The starting design is a 117-residue nanobody set against 2-hydroxychromene-2-carboxylate isomerase from Hyphomicrobiales. All structures and binding outcomes here are computed, and none has been measured.

Target sequence: MPDPIRFYFDFASPYAYFAARQVDEIGAEFGRAVEWRPILMWAVLKAHGIAAPMDVPVKRAYMLNDMERSAAFFGMPYRRPVKLPLSSHLAGRLFYAVREQDPDKASALARRLLPAFFAEQWDISDAATLTELAAEVGIAPEMTAEALQGPVGRAGLEAAVADAVTAGVVGSPYFLVDGEGLFGADRLPQLRWFLGGGRT

Starting nanobody: QVQLQESGGGLVQAGGSLRLSCAASGSLLFIEYLGWYRQAPGKQRELVAVIQSDGANYADSVKGRFTISRDNAKNTVYLQMDSLRPEDTAVYYCNAEDLYSDEDNYWGQGTQVTVSS

Predicted structure:
């Protein structure tokens, strides 16, 4: 089995939502599993000494418009969230705690949370909202409560952030495969080209 | 270390107006978002409006009818609700969020708004 494509992303990233379907399609096309790795982008950027782009007013203005254009380009439903970005640490804790018990449900959860936030305007920073969305993919409310409050989710998310820093992740989404890192939803054509035998 | 207290809820007829207040105590220095959520009986809590340094944003269901504002001198956030409808009936909660923290958000206890037809 060849190594998976590591898909590093922040649940608060619209570009991760735009890329998610296509990275799964690319994985299937080349027989590569896609390993979803939610992270806290602010924490990774802080470790690198990089300013968060959404904190810079001219970059924020560009990005808000670029996100609308990108949704249309990718042909994906998009409703600008009322809060963008938002705190994604509860979503991250939930993912990693659930993954320890049931990786398939963690996978389904991550694939539910992105459109819930970006297409349906659910506030995925909210514990009650996360509880309802998790129930839709078969995660019991008591399991969600333990995931959000207990140590397993916290430790899992901390480890994922540390791994992303070590891997050189510089933004969301970030694709790492066969030693090659590609940052951005606009790099999906290059990811496909690289997996197809492309060389520089 | 932030405490939030809502006020201004009550009973109002459809088409009427109310103004909610949220008094904050403690430091707001690290708070990125101040906002209002609401929860109707049997429904999920939903974000209504949020204010941050670069402006205000609203849920589609309240755009043009609700206005969020902030008085920094009083550490108070307001929600002006005009053209109220029965479907705006809910408990309204004030919320404060430190975007760059892995701690929970700050919530008020809520204030009831009831809009009669």
């Amino acid at each position: 089995m060849p190594d998976p494509i590591r898909f590093y992303f922040d649940f608060a990233s619209p570009y991760a939502y735009f890329a998610a379907r296509q990275v799964d399609e690319i994985g299937a096309e080349f027989g590569r599993a896609v390993e979803w790795r939610p992270i806290l982008m602010w924490a990774v950027l802080k470790a690198h000494g990089i300013a968060a782009p959404m904190d810079v007013p001219v970059k924020r203005a560009y990005m808000l418009n670029d996100m609308e254009r990108s949704a249309a380009f990718f042909g994906m439903p998009y409703r600008r969230p009322v809060k963008l970005p938002l705190s994604s640490h509860l979503a991250g804790r939930l993912f990693y705690a659930v993954r320890e018990q049931d990786p398939d449900k963690a996978s389904a959860l991550a694939r539910r949370l992105l459109p819930a936030f970006f297409a349906e305007q659910w506030d995925i920073s909210d514990a009650a909202t996360l509880t309802e969305l998790a129930a839709e993919v078969g995660i019991a409310p008591e399991m969600t409560a333990e995931a959000l409050q207990g140590p397993v989710g916290r430790a899992g998310l901390e480890a994922a952030v540390a791994d992303a820093v070590t891997a050189g992740v510089v933004g969301s989404p970030y694709f790492l495969v066969d030693g090659e890192g590609l940052f951005g939803a606009d790099r999906l054509p290059q990811l496909r080209w690289f997996l197809g035998g492309g060389r520089t | 270390q932030v405490q939030l207290q809502e006020s201004g809820g009550g009973l109002v007829q459809a088409g009427g107006s109310l103004r909610l207040s949220c008094a904050a105590s403690g430091s707001l220095l690290f708070i990125e978002y101040l906002g209002w959520y609401r929860q109707a009986p049997g429904k999920q809590r939903e974000l209504v409006a949020v204010i941050q340094s670069d402006g205000a944003n609203y849920a589609d269901s309240v755009k043009g009818r609700f206005t969020i504002s902030r008085d920094n001198a009083k550490n108070t956030v307001y929600l002006q609700m005009d053209s109220l409808r029965p479907e705006d009936t809910a408990v309204y909660y004030c919320n404060a969020e430190d975007l760059y923290s892995d701690e929970d958000n700050y919530w008020g206890q809520g204030t009831q708004v009831t809009v009669s037809s």

Numbering runs sequentially along each chain, not by an antibody scheme. The binder's CDR1, CDR2 and framework gather around the target loop from Val82 to Ser87, while CDR3 reaches toward the target's helical Trp42, Asp55 and His89. The framework also meets a second target loop, from Trp122 to Asp126. Every edit is made to the binder, on the running best, which is initially this design.

## Trial 1: N57I

The binder's Asn57, in CDR2, rests against target Val82. Is N57I predicted to be at least as good as the running best?

No, it falls far short and is dropped. The model cannot place the variant with confidence, so its contacts offer no explanation. Isoleucine beside valine sounds agreeable, but its branched shape may not fit here.

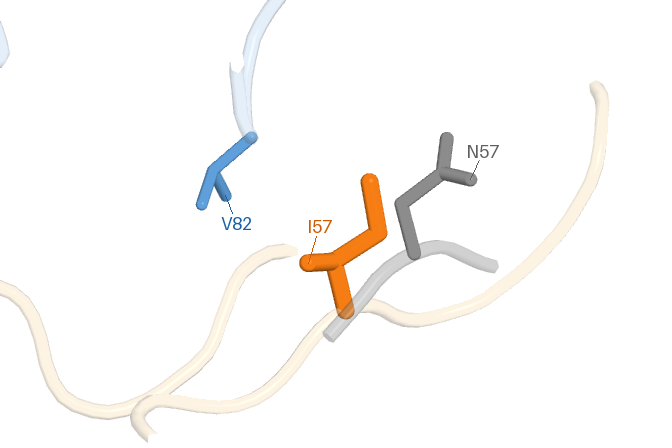
N57I beside target Val82, with the old side chain gray, the new one orange and the target blue. The close-ups each come from a single predicted structure, whose polar contacts are dashed; the description keeps to bonds found in a majority of the models.

## Trial 2: L99E+D102T

In CDR3, Leu99 lies against target Pro85 and Leu86, while Asp102 touches target His89 and makes backbone hydrogen bonds to it and Arg93. Is L99E+D102T predicted to bind more strongly?

No, it appears to bind far more weakly and is discarded. No reliable pose emerges. Putting a charge against a nonpolar patch is a plausible cost, though neither edit can be blamed alone.

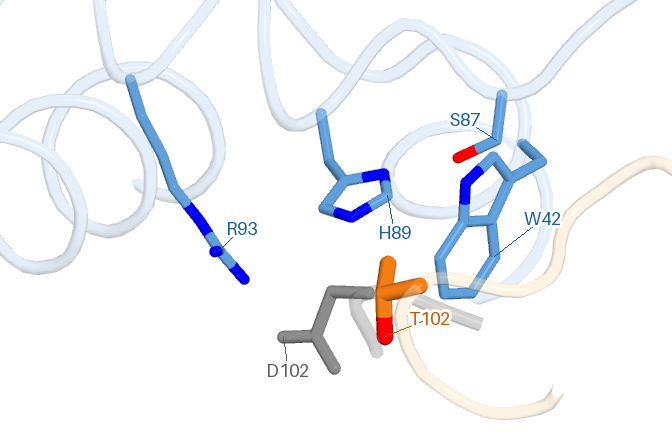
D102T with target Trp42, Ser87, His89 and Arg93.

## Trial 3: G55E

The binder's Gly55, in CDR2, has no steady contact with the target. Is G55E likely to gain or lose affinity?

It is predicted to gain, and becomes the running best. Glu55 forms a salt bridge with target Arg60, while binder Asp54 gives up its own bridge to that arginine and binder Gln44 stops packing against target Glu132. The longer acid may simply reach Arg60 more comfortably.

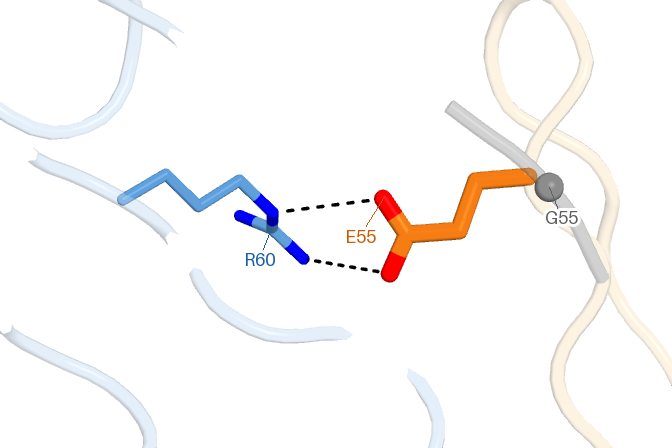
G55E with target Arg60.

## Trial 4: Y100D

Tyr100, in CDR3, sits against target Trp42 and Asp55 and hydrogen-bonds to the latter. Could Y100D give the binder a tighter hold?

No, the predicted hold is far looser, and Tyr100 stays. The variant has no trustworthy pose. Aspartate removes the ring beside the tryptophan and brings negative charge toward another acid, and both probably hurt.

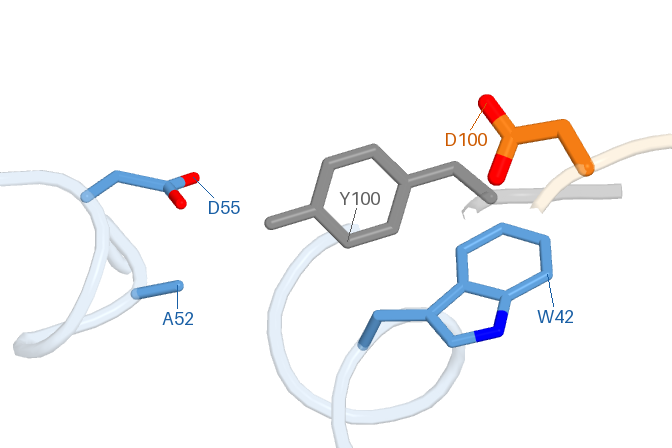
Y100D with target Trp42, Ala52 and Asp55.

## Trial 5: L28I

Leu28, in CDR1, makes no lasting contact with the target. Does L28I damage the interface?

No, predicted binding holds about level, and the running best is unchanged. Ile28 also stays clear of the target, as might be expected of a mild swap away from the interface.

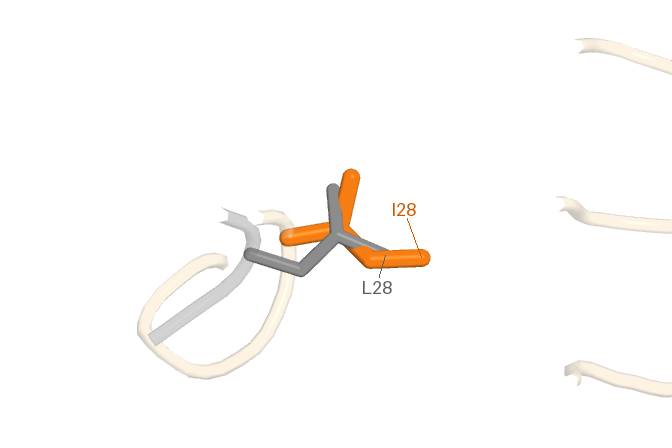
L28I, with no target residue near enough to draw.

## Trial 6: D102Y

The binder's Asp102 now touches target His89, bonds through its backbone to target Arg93, and sits near the like charge of target Glu158. Would D102Y be worth keeping?

Yes, predicted binding improves, and the edit is carried forward. Tyr102 packs against target Leu40, Trp42, Leu157 and Glu158, with a backbone hydrogen bond to His89. Binder Gln44 also gains a hydrogen bond to target Glu132. The ring probably helps by covering a largely nonpolar patch while removing a repulsion.

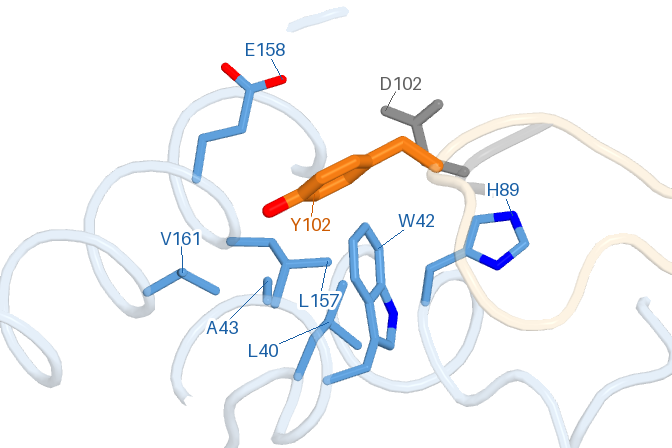
D102Y with target Leu40, Trp42, Ala43, His89, Leu157, Glu158 and Val161.

## Trial 7: D98Y

Asp98, in CDR3, has no steady partner on the target. Is D98Y predicted to be at least as good as the running best?

Yes, it roughly matches it, but is not adopted. Tyr98 hydrogen-bonds to target Ser87 only through its backbone, and small gains and losses appear elsewhere. The ring finds nothing to lie against, which may be why little changes.

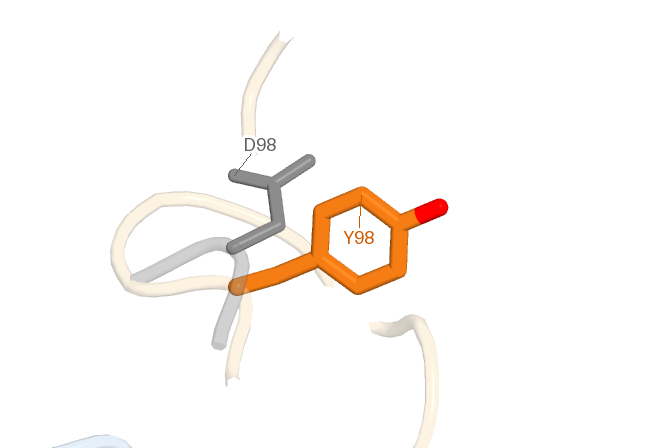
D98Y, with no target residue within drawing range.

## Trial 8: Y102Q

The binder's Tyr102 covers target Leu40, Trp42, Leu157 and Glu158. Is Y102Q predicted to bind more strongly?

No, it appears to bind more weakly, so tyrosine remains. Gln102 touches target Leu40 and His89 and makes backbone hydrogen bonds to His89 and Arg93, but loses Trp42, Leu157 and Glu158. Since glutamine is also neutral, tyrosine's advantage likely goes beyond removing a charge to the surface its ring covers.

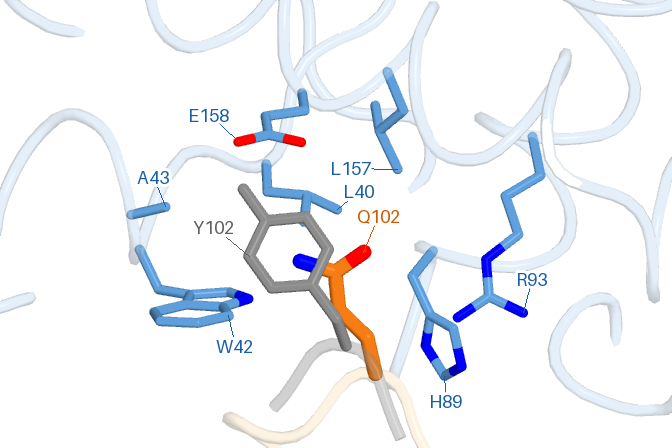
Y102Q with target Leu40, Trp42, His89, Arg93, Leu157 and Glu158.

## Trial 9: F30G+E32Q

In CDR1, Phe30 has no steady target contact, and Glu32 lies near the like-charged target Asp55. Is F30G+E32Q likely to gain or lose affinity?

A gain is predicted, and both edits join the running best. Neither new residue holds on to the target. Relief of the repulsion with Asp55 is a reasonable guess, but glycine could also alter the loop, and the effects cannot be separated.

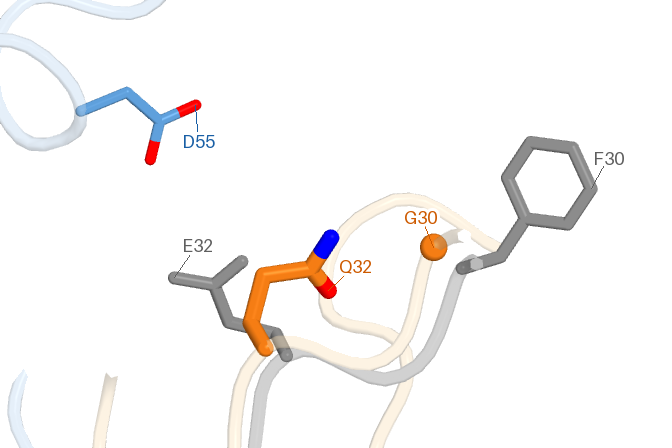
F30G+E32Q with target Asp55.

## Trial 10: V50Y+A59L

In CDR2, Val50 nestles against target Val82 and Lys83, and Ala59 only grazes Val82. Could V50Y+A59L tighten the hold?

No, the modelled hold is much looser, and the pair is rejected. Tyr50 keeps the packing and adds hydrogen bonds to the backbone of target Val82 and Leu84, while Leu59 remains marginal. These contacts do not explain the loss, though either larger side chain might cause crowding.

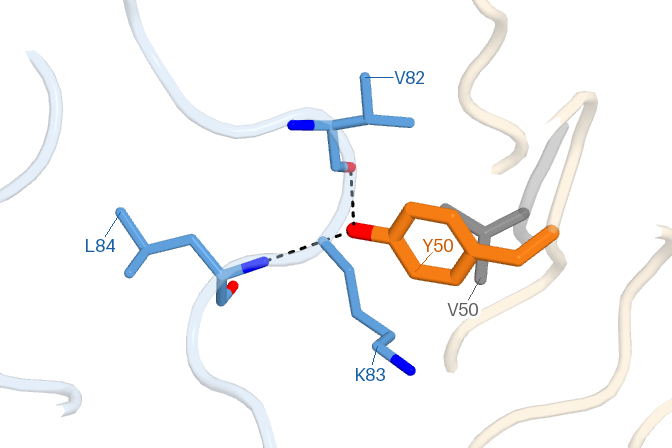
V50Y with target Val82, Lys83 and Leu84.

## Trial 11: Y58F+S101R

Tyr58, in CDR2, brushes target Val82, and Ser101, in CDR3, lightly touches target Trp42 and His89. Does Y58F+S101R damage the interface?

Yes, predicted binding suffers, and neither edit is kept. Phe58 still only brushes Val82, and Arg101 finds no steady partner. Despite some new contacts elsewhere, binder Glu97 loses part of its grip on target Ser87, and Tyr102 loses its backbone bond to target Arg93. CDR3 may have shifted, though either edit could be responsible.

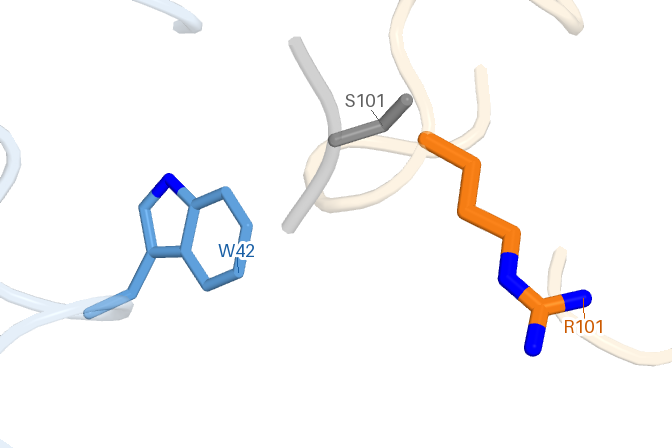
S101R with target Trp42.

## Trial 12: Y33K

Tyr33, in CDR1, lies against target Lys83 and Pro85 and hydrogen-bonds to that loop's backbone. Would Y33K be worth keeping?

No, predicted binding declines sharply. Lys33 retains the packing and a bond to the Pro85 backbone, but places a positive charge near target Arg60. CDR3 picks up some contacts, yet binder Leu99 leaves target Pro85 and binder Asp60 loses its salt bridge to target Arg79. Repulsion and the missing ring probably unsettle the fit.

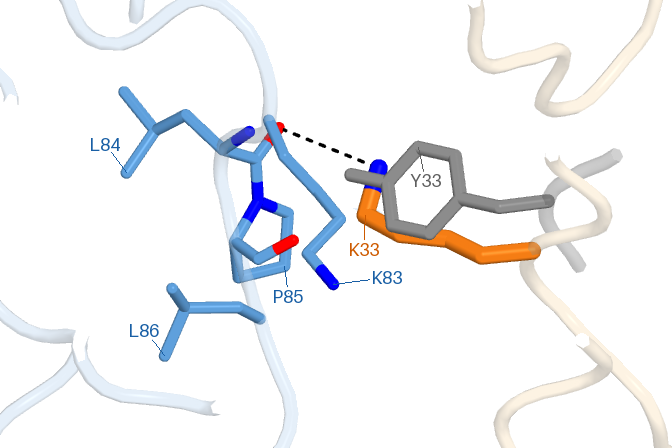
Y33K with target Lys83, Leu84, Pro85 and Leu86.

## Trial 13: D104L

Asp104, in CDR3, forms a salt bridge with target Arg93. Is D104L predicted to be at least as good as the running best?

No, it falls short, and aspartate stays. Leu104 makes no steady contact, and binder Glu97 and Tyr102 loosen from target Ser87 and Arg93, respectively. The salt bridge seems to help hold CDR3 in place.

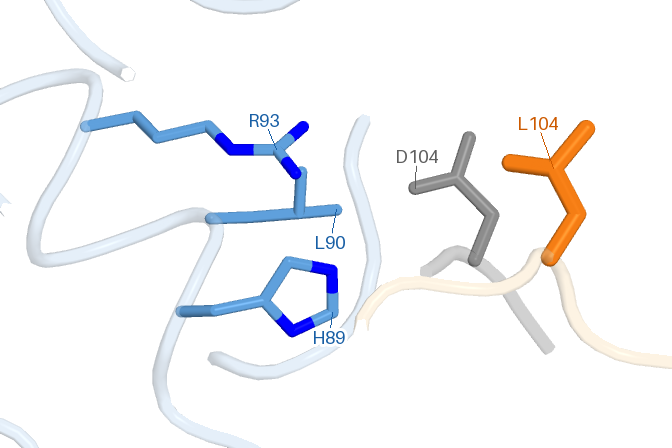
D104L with target His89, Leu90 and Arg93.

## Trial 14: Q52R+D98Y

The binder's Gln52, in CDR2, now has only fleeting contact with target Arg60, as Asp98 does with target Ser87. Is Q52R+D98Y predicted to bind more strongly?

Yes, it appears to, and both edits are carried forward. Arg52 forms a salt bridge with target Asp55, and binder Leu99 gains a backbone hydrogen bond to target Ser87. Tyr98 has no steady contact. Because D98Y alone changed little, arginine is the likelier cause, although that comparison used an earlier design.

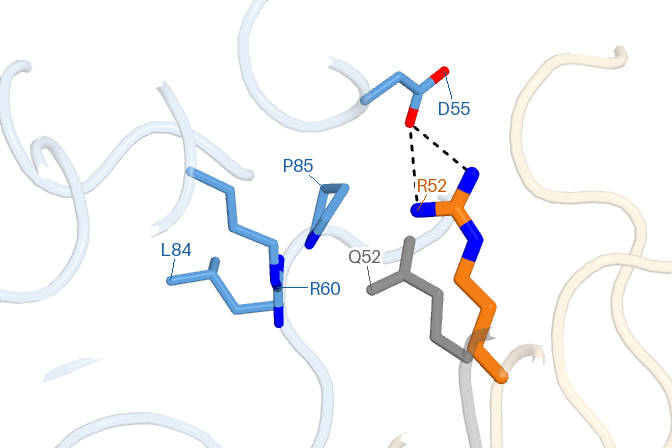
Q52R with target Asp55, Arg60, Leu84 and Pro85.

## Trial 15: R52Y

The binder's Arg52 pairs with target Asp55. Is R52Y likely to gain or lose affinity?

It is predicted to lose, so arginine is retained. Tyr52 hydrogen-bonds to target Asp55 and the Met54 backbone and leans on target Arg60, while binder Tyr37, Gln44 and Val50 each lose some packing. Neutral hydrogen bonds apparently do not make up for the charge pair.

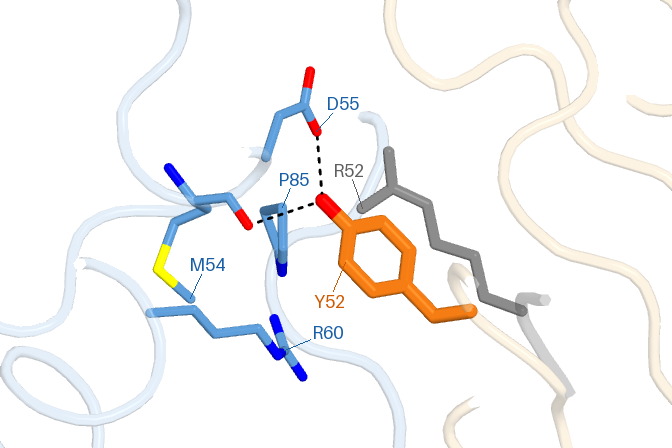
R52Y with target Met54, Asp55, Arg60 and Pro85.

## What this target wants

The best design overall carries F30G+E32Q+Q52R+G55E+D98Y+D102Y. It has a confidently modelled interface and is predicted to bind far better than the start.

Its sequence: QVQLQESGGGLVQAGGSLRLSCAASGSLLGIQYLGWYRQAPGKQRELVAVIRSDEANYADSVKGRFTISRDNAKNTVYLQMDSLRPEDTAVYYCNAEYLYSYEDNYWGQGTQVTVSS

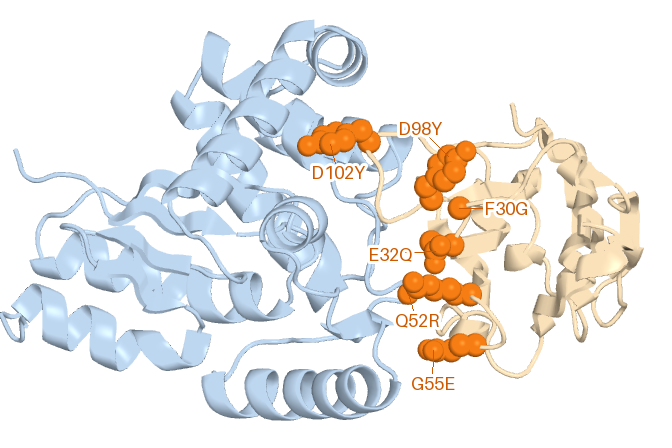
The final complex, with the target pale blue, the binder pale orange and side chains that differ from the start as orange spheres.

The predictions favor tyrosines at three binder positions: 33 against the target's Lys83 and Pro85, 100 against Trp42 and Asp55, and 102 across Leu40, Trp42 and Leu157. They also favor opposite charges, with binder Arg52 facing target Asp55, binder Glu55 facing target Arg60, and binder Asp104 facing target Arg93.

Along the target loop from Val82 to Ser87, they favor keeping binder Asn57 and, on the weaker evidence of paired edits, the compact Val50 and nonpolar Leu99. Binder Glu97 and the framework's Tyr37, Arg45 and Asp60 supply further polar contacts, though no trial tests them.

The models suggest avoiding acids near target Asp55 and Glu158, a positive charge at binder position 33, and polar replacements for the three tyrosines. Added hydrogen bonds alone are a poor guide, since the variants with tyrosine at 50 or 52 gain them and still lose predicted affinity.